Engineer: A phenylalanine on a helix sits in the middle of this site, on a putative gamma-glutamylcyclotransferase from a Betaproteobacteria bacterium.

The target sequence is: MIVDQSETGGRINVFTYGSLMLSFVFQRVAGRCPESIEAILDDWRRVRVDNETFPAAVPADGERVRGILWLGLSAHEIARLDQFEGEHYRRVTVRVRDFSGEDYAAEVYQWSRTDGLINEPWDIDWFKTVGIKDFSSKYL

The starting nanobody is: EVQLVESGGGVVQPGGSLRLSCVASRIISSIALMAWYRQTPGNQRDWLATIIDPTLQFYADSVKGRFTVSRDNAKNTVYLQMNSLRPEDTALYYCRDELTSYWGQGTLVTVSS

The predicted pose of the binder on its target:
């Protein structure tokens, strides 16, 4: 597997698994709504963050996370995402696959603390119906 | 069966207005995420607007100030008011229920002189 940060002519793909999966959230943060596809990140898990509506992800052998792969972000757009995610997340390079099995290099925001997670799956449907209003009011 | 039905498309001159409707077969709650997208041939669907509730709406920069999303819960209907239409707004317009990921069938808008 080859990690290539210049794969798209200096543009970077970003895999999102939480609030940034929603187009309007991504556009508000990055300043643009790039082309996107559904993708899977193998050997990771998505869990709840204590006292927050948004999730975190960490490596976990044998597990997988379904999310959105955003294509072709500029360095400026990446910097905006970095600022939005803050110090509790670290951006790391991974490989993700689309539903046809095609493989992509991408960046993902990994939880960077040793605490703060609840070992329970984060529920995207709950977020879309209940958490989204508070999230949007506080962070957008 | 059919979950979402868009209507209101048509042919309009540049600078004109249209209102699209999306009738849902399910009750749309004030928290449910309803969105409008559009698609030109050979391209993926582009997000345009999202309504979370009557007081919280978001728009893509390309339509902000020209398009307004709203809803009428009594009619189980979401609207897209499109003003100051431009030739580049020509597309097939879809509504989507982001909670269930259901798409409508689309309604065509053509902006041409």
């Amino acid at each position: 597997m080859i990690v290539d940060q210049s794969e798209t002519g200096g543009r970077i793909n970003v895999f999102t698994y939480g609030s940034l999966m929603l187009s309007f959230v991504f556009q508000r943060v990055a300043g643009r709504c790039p082309e996107s596809i559904e993708a899977i990140l193998d050997d990771w898990r998505r869990v709840r963050v204590d006292n927050e509506t948004f999730p975190a992800a960490v490596p976990a052998d044998g597990e997988r996370v379904r999310g959105i792969l955003w294509l072709g972000l500029s360095a400026h757009e990446i910097a905006r995402l970095d600022q939005f995610e803050g110090e509790h997340y670290r951006r790391v390079t991974v490989r993700v696959r689309d539903f046809s099995g095609e493989d992509y290099a991408a960046e993902v925001y990994q939880w960077s603390r040793t605490d703060g997670l609840i070992n329970e799956p984060w529920d995207i449907d709950w977020f879309k119906t209940v958490g989204i209003k508070d999230f949007s009011s506080k962070y957008l | 069966e059919v979950q979402l039905v868009e209507s209101g498309g048509g042919v309009v001159q540049p600078g004109g207005s249209l209102r699209l409707s999306c009738v849902a077969s399910r009750i749309i709650s004030s928290i449910a995420l309803m969105a409008w997208y559009r698609q030109t041939p050979g391209n993926q669907r582009d997000w345009l607007a999202t309504i979370i509730d009557p007081t919280l709406q978001f728009y893509a920069d390309s339509v902000k100030g020209r398009f307004t999303v709203s809803r009428d819960n009594a009619k189980n209907t979401v609207y897209l008011q499109m003003n100051s239409l431009r030739p580049e707004d020509t597309a097939l317009y879809y509504c989507r229920d982001e909670l269930t990921s259901y798409w409508g069938q689309g309604t065509l808008v053509t902006v041409s002189s």

What surrounds that ring?

Analyst: It is the target's Phe24, numbering sequentially along each chain with no antibody scheme. A neighbouring target helix presents Lys128, Thr129, Ile132, Lys133 and Ser136. All structures and binding effects here are predictions, with nothing measured.

Engineer: Each mutant builds on the parent, the best design so far. What about leucine in place of the binder's Ile31, which touches target Thr129 from CDR1?

Analyst: Predicted binding is essentially unchanged, so the parent stays. Leu31 has no steady contact, suggesting that this touch contributes little.

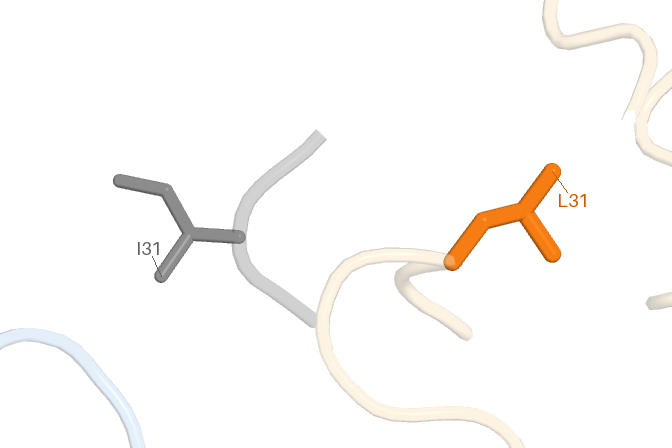
Leucine in place of Ile31, old binder overlaid on the new pose, with no target residue near enough to draw; close-ups show old side chains gray, new ones orange and target residues blue. These views use one predicted model apiece and draw its polar contacts as dashes; the description keeps to bonds found in a majority of the models.

Engineer: In CDR2, Asp53 forms a salt bridge with target Lys133. And with leucine in place of Asp53?

Analyst: The modelled interface deteriorates, and we keep aspartate. Leucine only grazes the lysine, and losing the charge pair probably costs more than new contacts elsewhere repay.

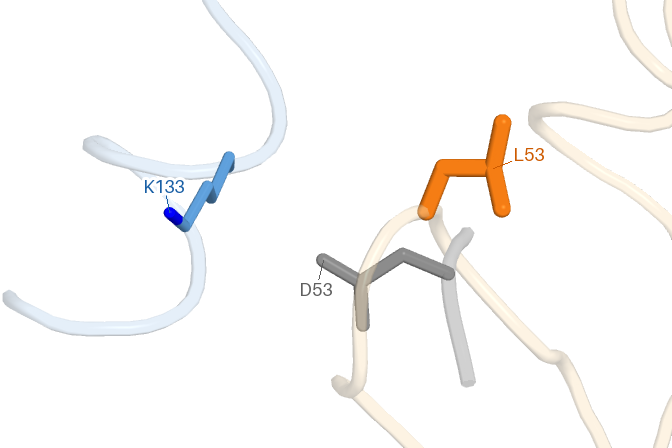
Leucine in place of Asp53, with target Lys133.

Engineer: How does isoleucine in place of Leu99 fare? That CDR3 leucine rests against target Lys128 and Thr129.

Analyst: It comes out ahead in the prediction and becomes the parent. Isoleucine meets the same residues, so contacts don't explain the gain; perhaps branching nearer the backbone suits the loop.

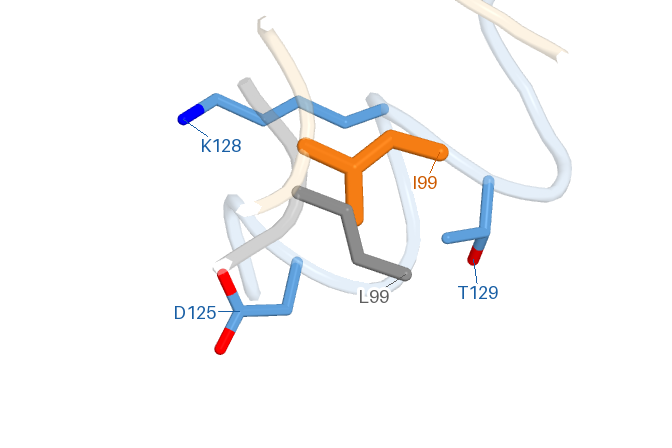
Isoleucine in place of Leu99, with target Asp125, Lys128 and Thr129.

Engineer: Thr50 in CDR2 touches target Phe24. What does leucine in place of Thr50 do?

Analyst: The prediction hardly moves, and threonine stays. Leucine also meets Phe24. The binder's Trp47 gains contacts while its Phe58 and Ile99 lose some, which may cancel out.

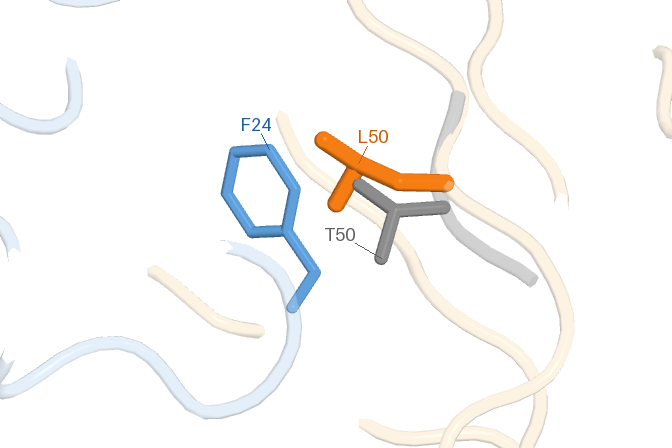
Leucine in place of Thr50, with target Phe24.

Engineer: And phenylalanine in place of Ile52, a CDR2 residue lying against target Phe24, Ile132 and Lys133?

Analyst: Predicted binding is sharply reduced, so it is dropped. The ring keeps Ile132 and Lys133 but loses Phe24, and the binder's Tyr37 loses a hydrogen bond to target Ser23. The space probably suits a smaller side chain.

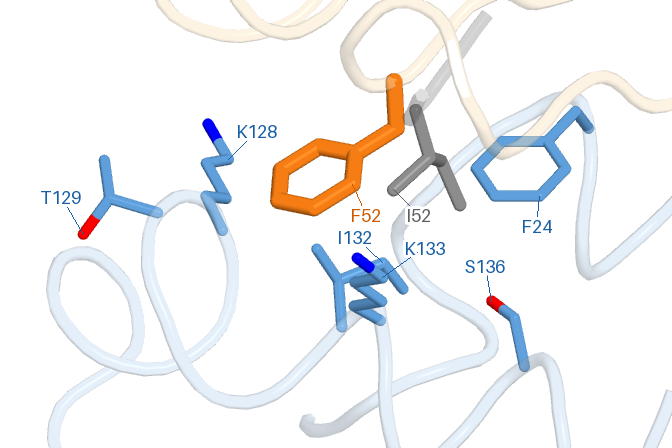
Phenylalanine in place of Ile52, with target residues including Phe24, Ile132 and Lys133.

Engineer: Take phenylalanine in place of Leu33, leucine in place of Ile52, methionine in place of Leu56 and threonine in place of Ser101 together. In the parent, Leu33 in CDR1 touches target Lys128 and Ile132, Ile52 sits as before, Leu56 meets Lys133, and Ser101 skims Lys128.

Analyst: This mutant falls far behind in the prediction and is discarded. It has no reliable placement on the target, and no single mutation can be blamed.

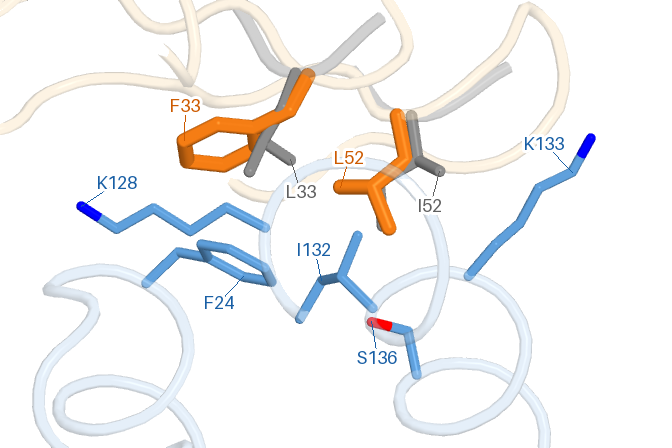
Leucine in place of Ile52 and phenylalanine in place of Leu33, with target residues including Phe24, Lys128 and Ile132.

Engineer: Phe58 in CDR2 contacts target Phe24, Ser136 and Leu140. What about tyrosine in place of Phe58?

Analyst: Predicted binding is about the same, and the parent stands. Tyrosine keeps those partners and reaches target Arg28, but the hydroxyl apparently adds little.

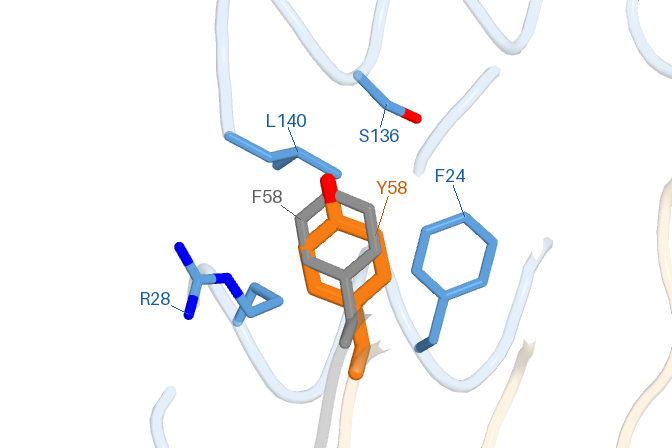
Tyrosine in place of Phe58, with target Phe24, Arg28, Ser136 and Leu140.

Engineer: What happens with aspartate in place of Leu33, beside target Lys128 and Ile132?

Analyst: The modelled interface deteriorates badly, so leucine stays. No convincing binding arrangement emerges. Despite the nearby lysine, this spot probably needs a hydrocarbon, and burying a charge against Ile132 would be costly.

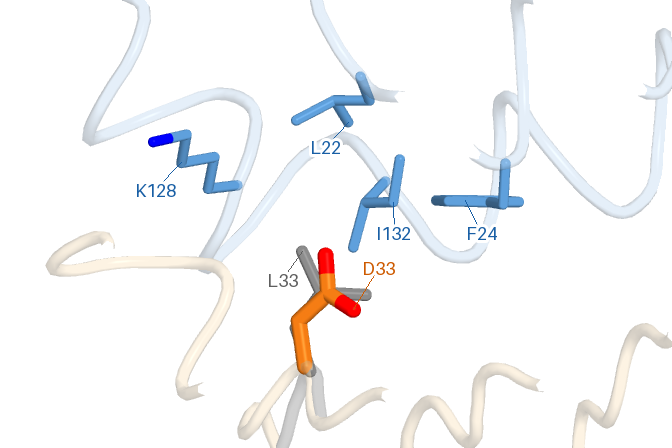
Aspartate in place of Leu33, overlaid on the parent's pose, with target Leu22, Phe24, Lys128 and Ile132.

Engineer: Consider isoleucine in place of Leu33, valine in place of Ile52, leucine in place of Asp53 and tyrosine in place of Phe58. The originals cover target Phe24 and the stretch from Lys128 to Leu140, including the Lys133 salt bridge.

Analyst: Together they come out far behind in the prediction, and none is kept. The placement is too uncertain to read contacts. Leu53 was unfavorable alone and may contribute, but the others' shares are unknown.

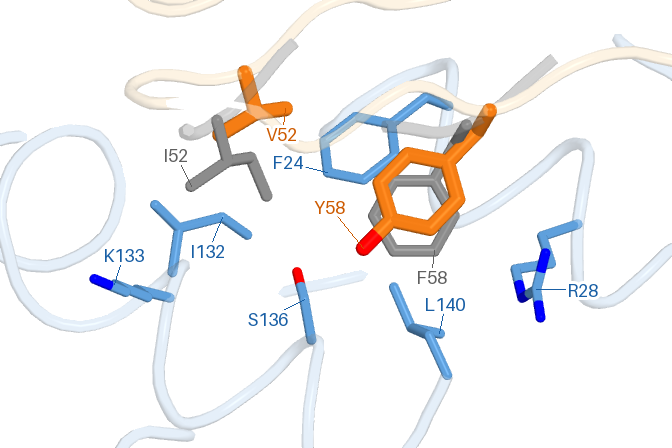
Tyrosine in place of Phe58 and valine in place of Ile52, with target residues including Phe24, Ile132 and Leu140.

Engineer: And tryptophan in place of Leu33, at that same contact with target Lys128 and Ile132?

Analyst: Predicted binding is greatly reduced, and the parent remains. The nanobody finds no dependable orientation. Given the aspartate result too, the position seems to need both nonpolar character and modest size.

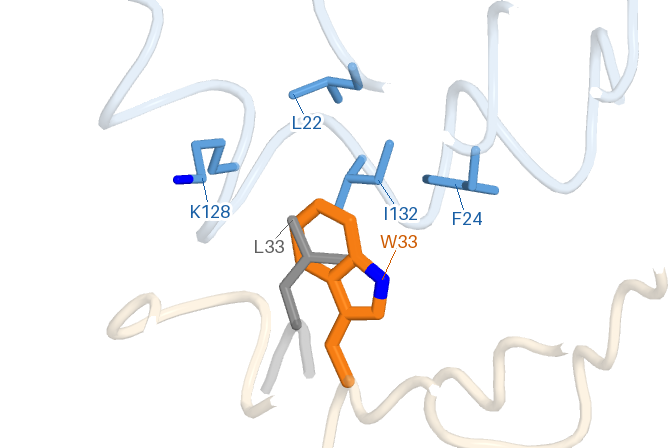
Tryptophan in place of Leu33, with target Leu22, Phe24, Lys128 and Ile132.

Engineer: What about leucine in place of Phe58, the ring against target Phe24, Ser136 and Leu140?

Analyst: The modelled interface improves greatly, making this the parent. Leucine keeps Phe24 and Leu140 and gives up Ser136. The binder's Leu33 now reaches Phe24, while its Trp47 touches Arg28 and makes a backbone hydrogen bond to Gln27. Something smaller than either ring may let the surfaces settle closer.

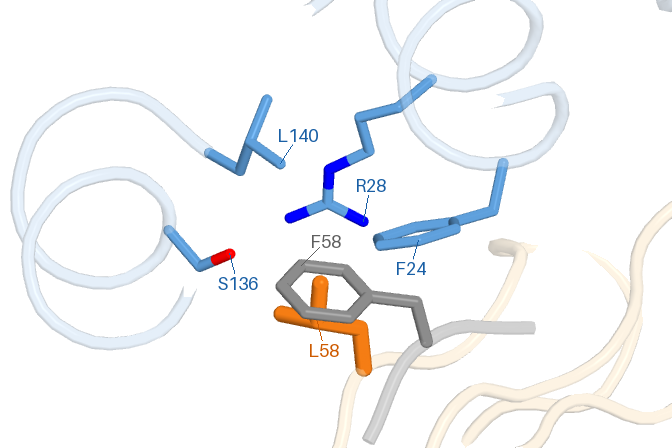
Leucine in place of Phe58, with target Phe24, Arg28, Ser136 and Leu140.

Engineer: Suppose we combine methionine in place of Leu33, isoleucine in place of Thr50, alanine in place of Leu58 and glutamate in place of Ile99. The first three originals touch target Phe24; Ile99 touches Thr129 and makes a backbone hydrogen bond to Lys128.

Analyst: That mutant lands far behind in the prediction and is set aside. No trustworthy complex forms. Disturbing so much around Phe24 may be responsible, though the glutamate could matter too.

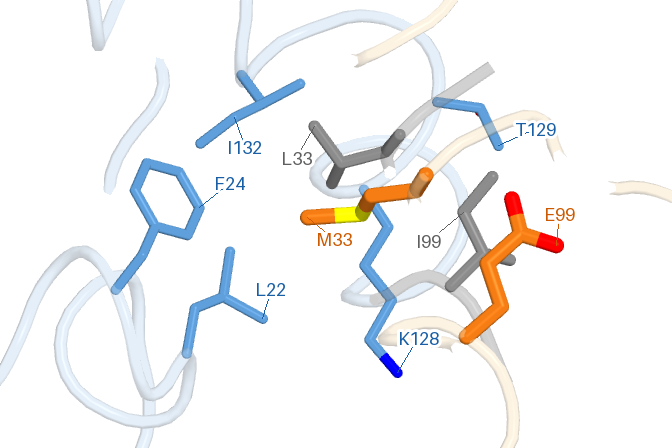
Methionine in place of Leu33 and glutamate in place of Ile99, with target residues including Phe24, Lys128 and Thr129.

Engineer: How about isoleucine in place of Leu33, valine in place of Ile52, methionine in place of Leu56 and aspartate in place of Glu98? Leu33 touches target Phe24, Lys128 and Ile132, and Ile52 touches Ile132 and Lys133. Leu56 meets Lys133, while Glu98 meets Phe24 and makes a backbone hydrogen bond to Lys128.

Analyst: The modelled interface deteriorates severely, so the parent stays. The nanobody shifts, with Asp98 now at target Leu22 and Ser23. Ile33 loses Ile132, Val52 scarcely reaches it, and Leu58 leaves Leu140. A looser hold on Ile132 is a plausible cause, but no mutation is isolated.

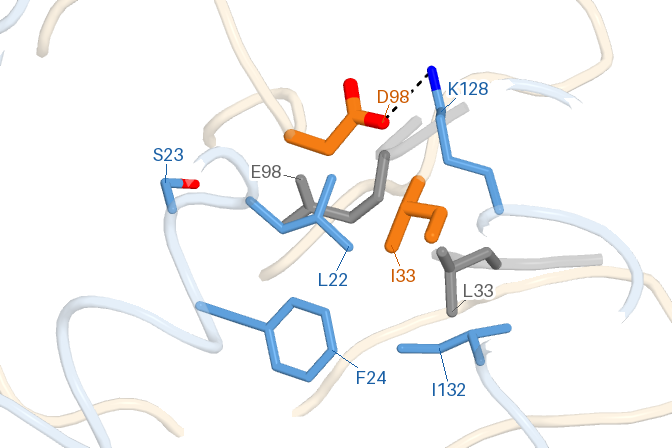
Aspartate in place of Glu98 and isoleucine in place of Leu33, with target Leu22, Ser23, Phe24, Lys128 and Ile132.

Engineer: Ser101 in CDR3 only brushes target Lys128. What does aspartate in place of Ser101 give?

Analyst: Predicted binding is improved, and the mutation is carried forward. Aspartate forms a salt bridge with Lys128, which likely outweighs a hydrogen bond lost between the binder's Arg96 and target Ser23.

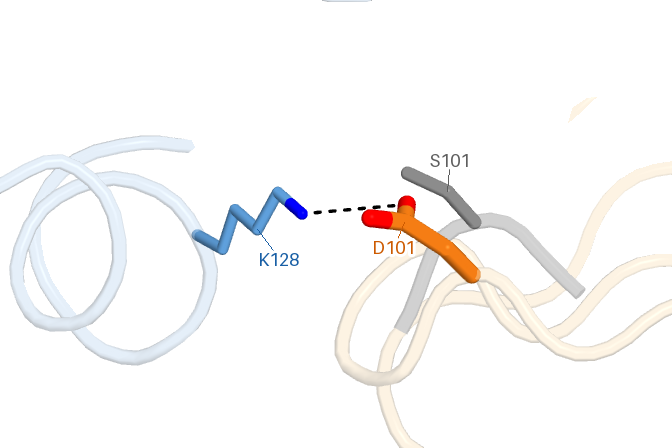
Aspartate in place of Ser101, with target Lys128.

Engineer: And leucine in place of Ile28, tyrosine in place of Ala32, glycine in place of Pro54 and threonine in place of Arg96? That arginine grazes target Ser23; the other binder residues have no steady contact.

Analyst: The set comes out ahead in the prediction, and all four are kept. Only Tyr32 touches the target steadily, at Thr129. Elsewhere, the binder's Tyr37 gains a hydrogen bond to the Phe24 backbone, and its Thr55 gains one to Lys133. Added coverage and altered loop shape may both help, but the credit cannot be divided.

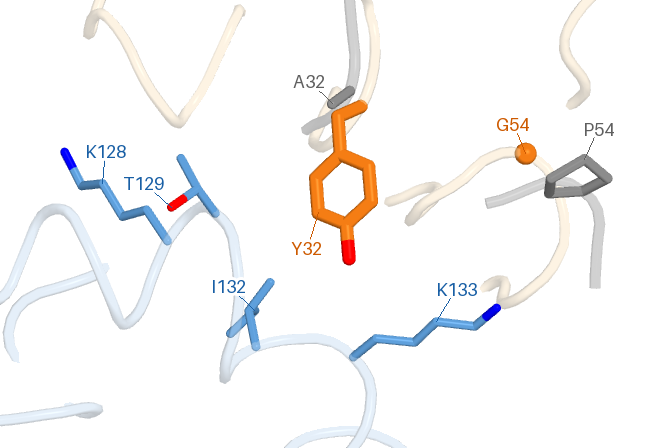
Tyrosine in place of Ala32 and glycine in place of Pro54, with target Lys128, Thr129, Ile132 and Lys133.

Engineer: Which design is best overall?

Analyst: That last mutant, which is far ahead of the start in the prediction and has a confidently modelled interface.

Its sequence is: EVQLVESGGGVVQPGGSLRLSCVASRILSSIYLMAWYRQTPGNQRDWLATIIDGTLQLYADSVKGRFTVSRDNAKNTVYLQMNSLRPEDTALYYCTDEITDYWGQGTLVTVSS

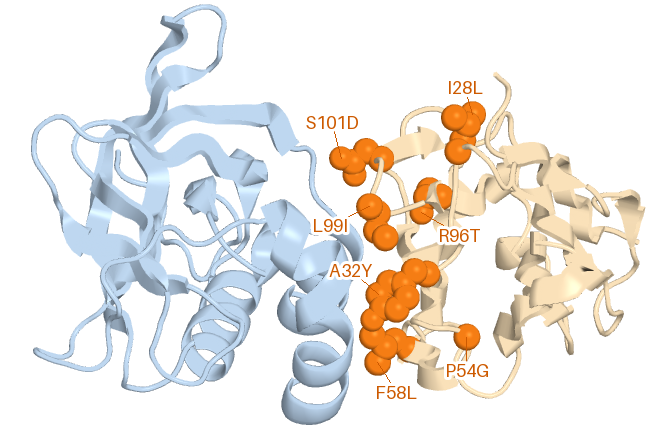
The final complex, target pale blue and binder pale orange, with side chains that differ from the start as orange spheres.

Engineer: So what does this target want from a binder?

Analyst: The predictions favor medium-sized aliphatic side chains over the target's Phe24, Ile132 and Leu140, supplied by Leu33, Ile52 and Leu58. They favor acids facing its lysines, Asp53 for Lys133 and Asp101 for Lys128, with Ile99 against Lys128 and Thr129. The framework's Tyr37 and Trp47 cover the helix bearing Phe24, though neither is varied. Binder positions 31 and 50 tolerate leucine without gain.

The predictions argue against aspartate or tryptophan at binder position 33, phenylalanine at 52, an aromatic ring rather than leucine at 58, and trading the acid at 53 for leucine. They also disfavor every combination here that changes several of the central nonpolar contacts at once.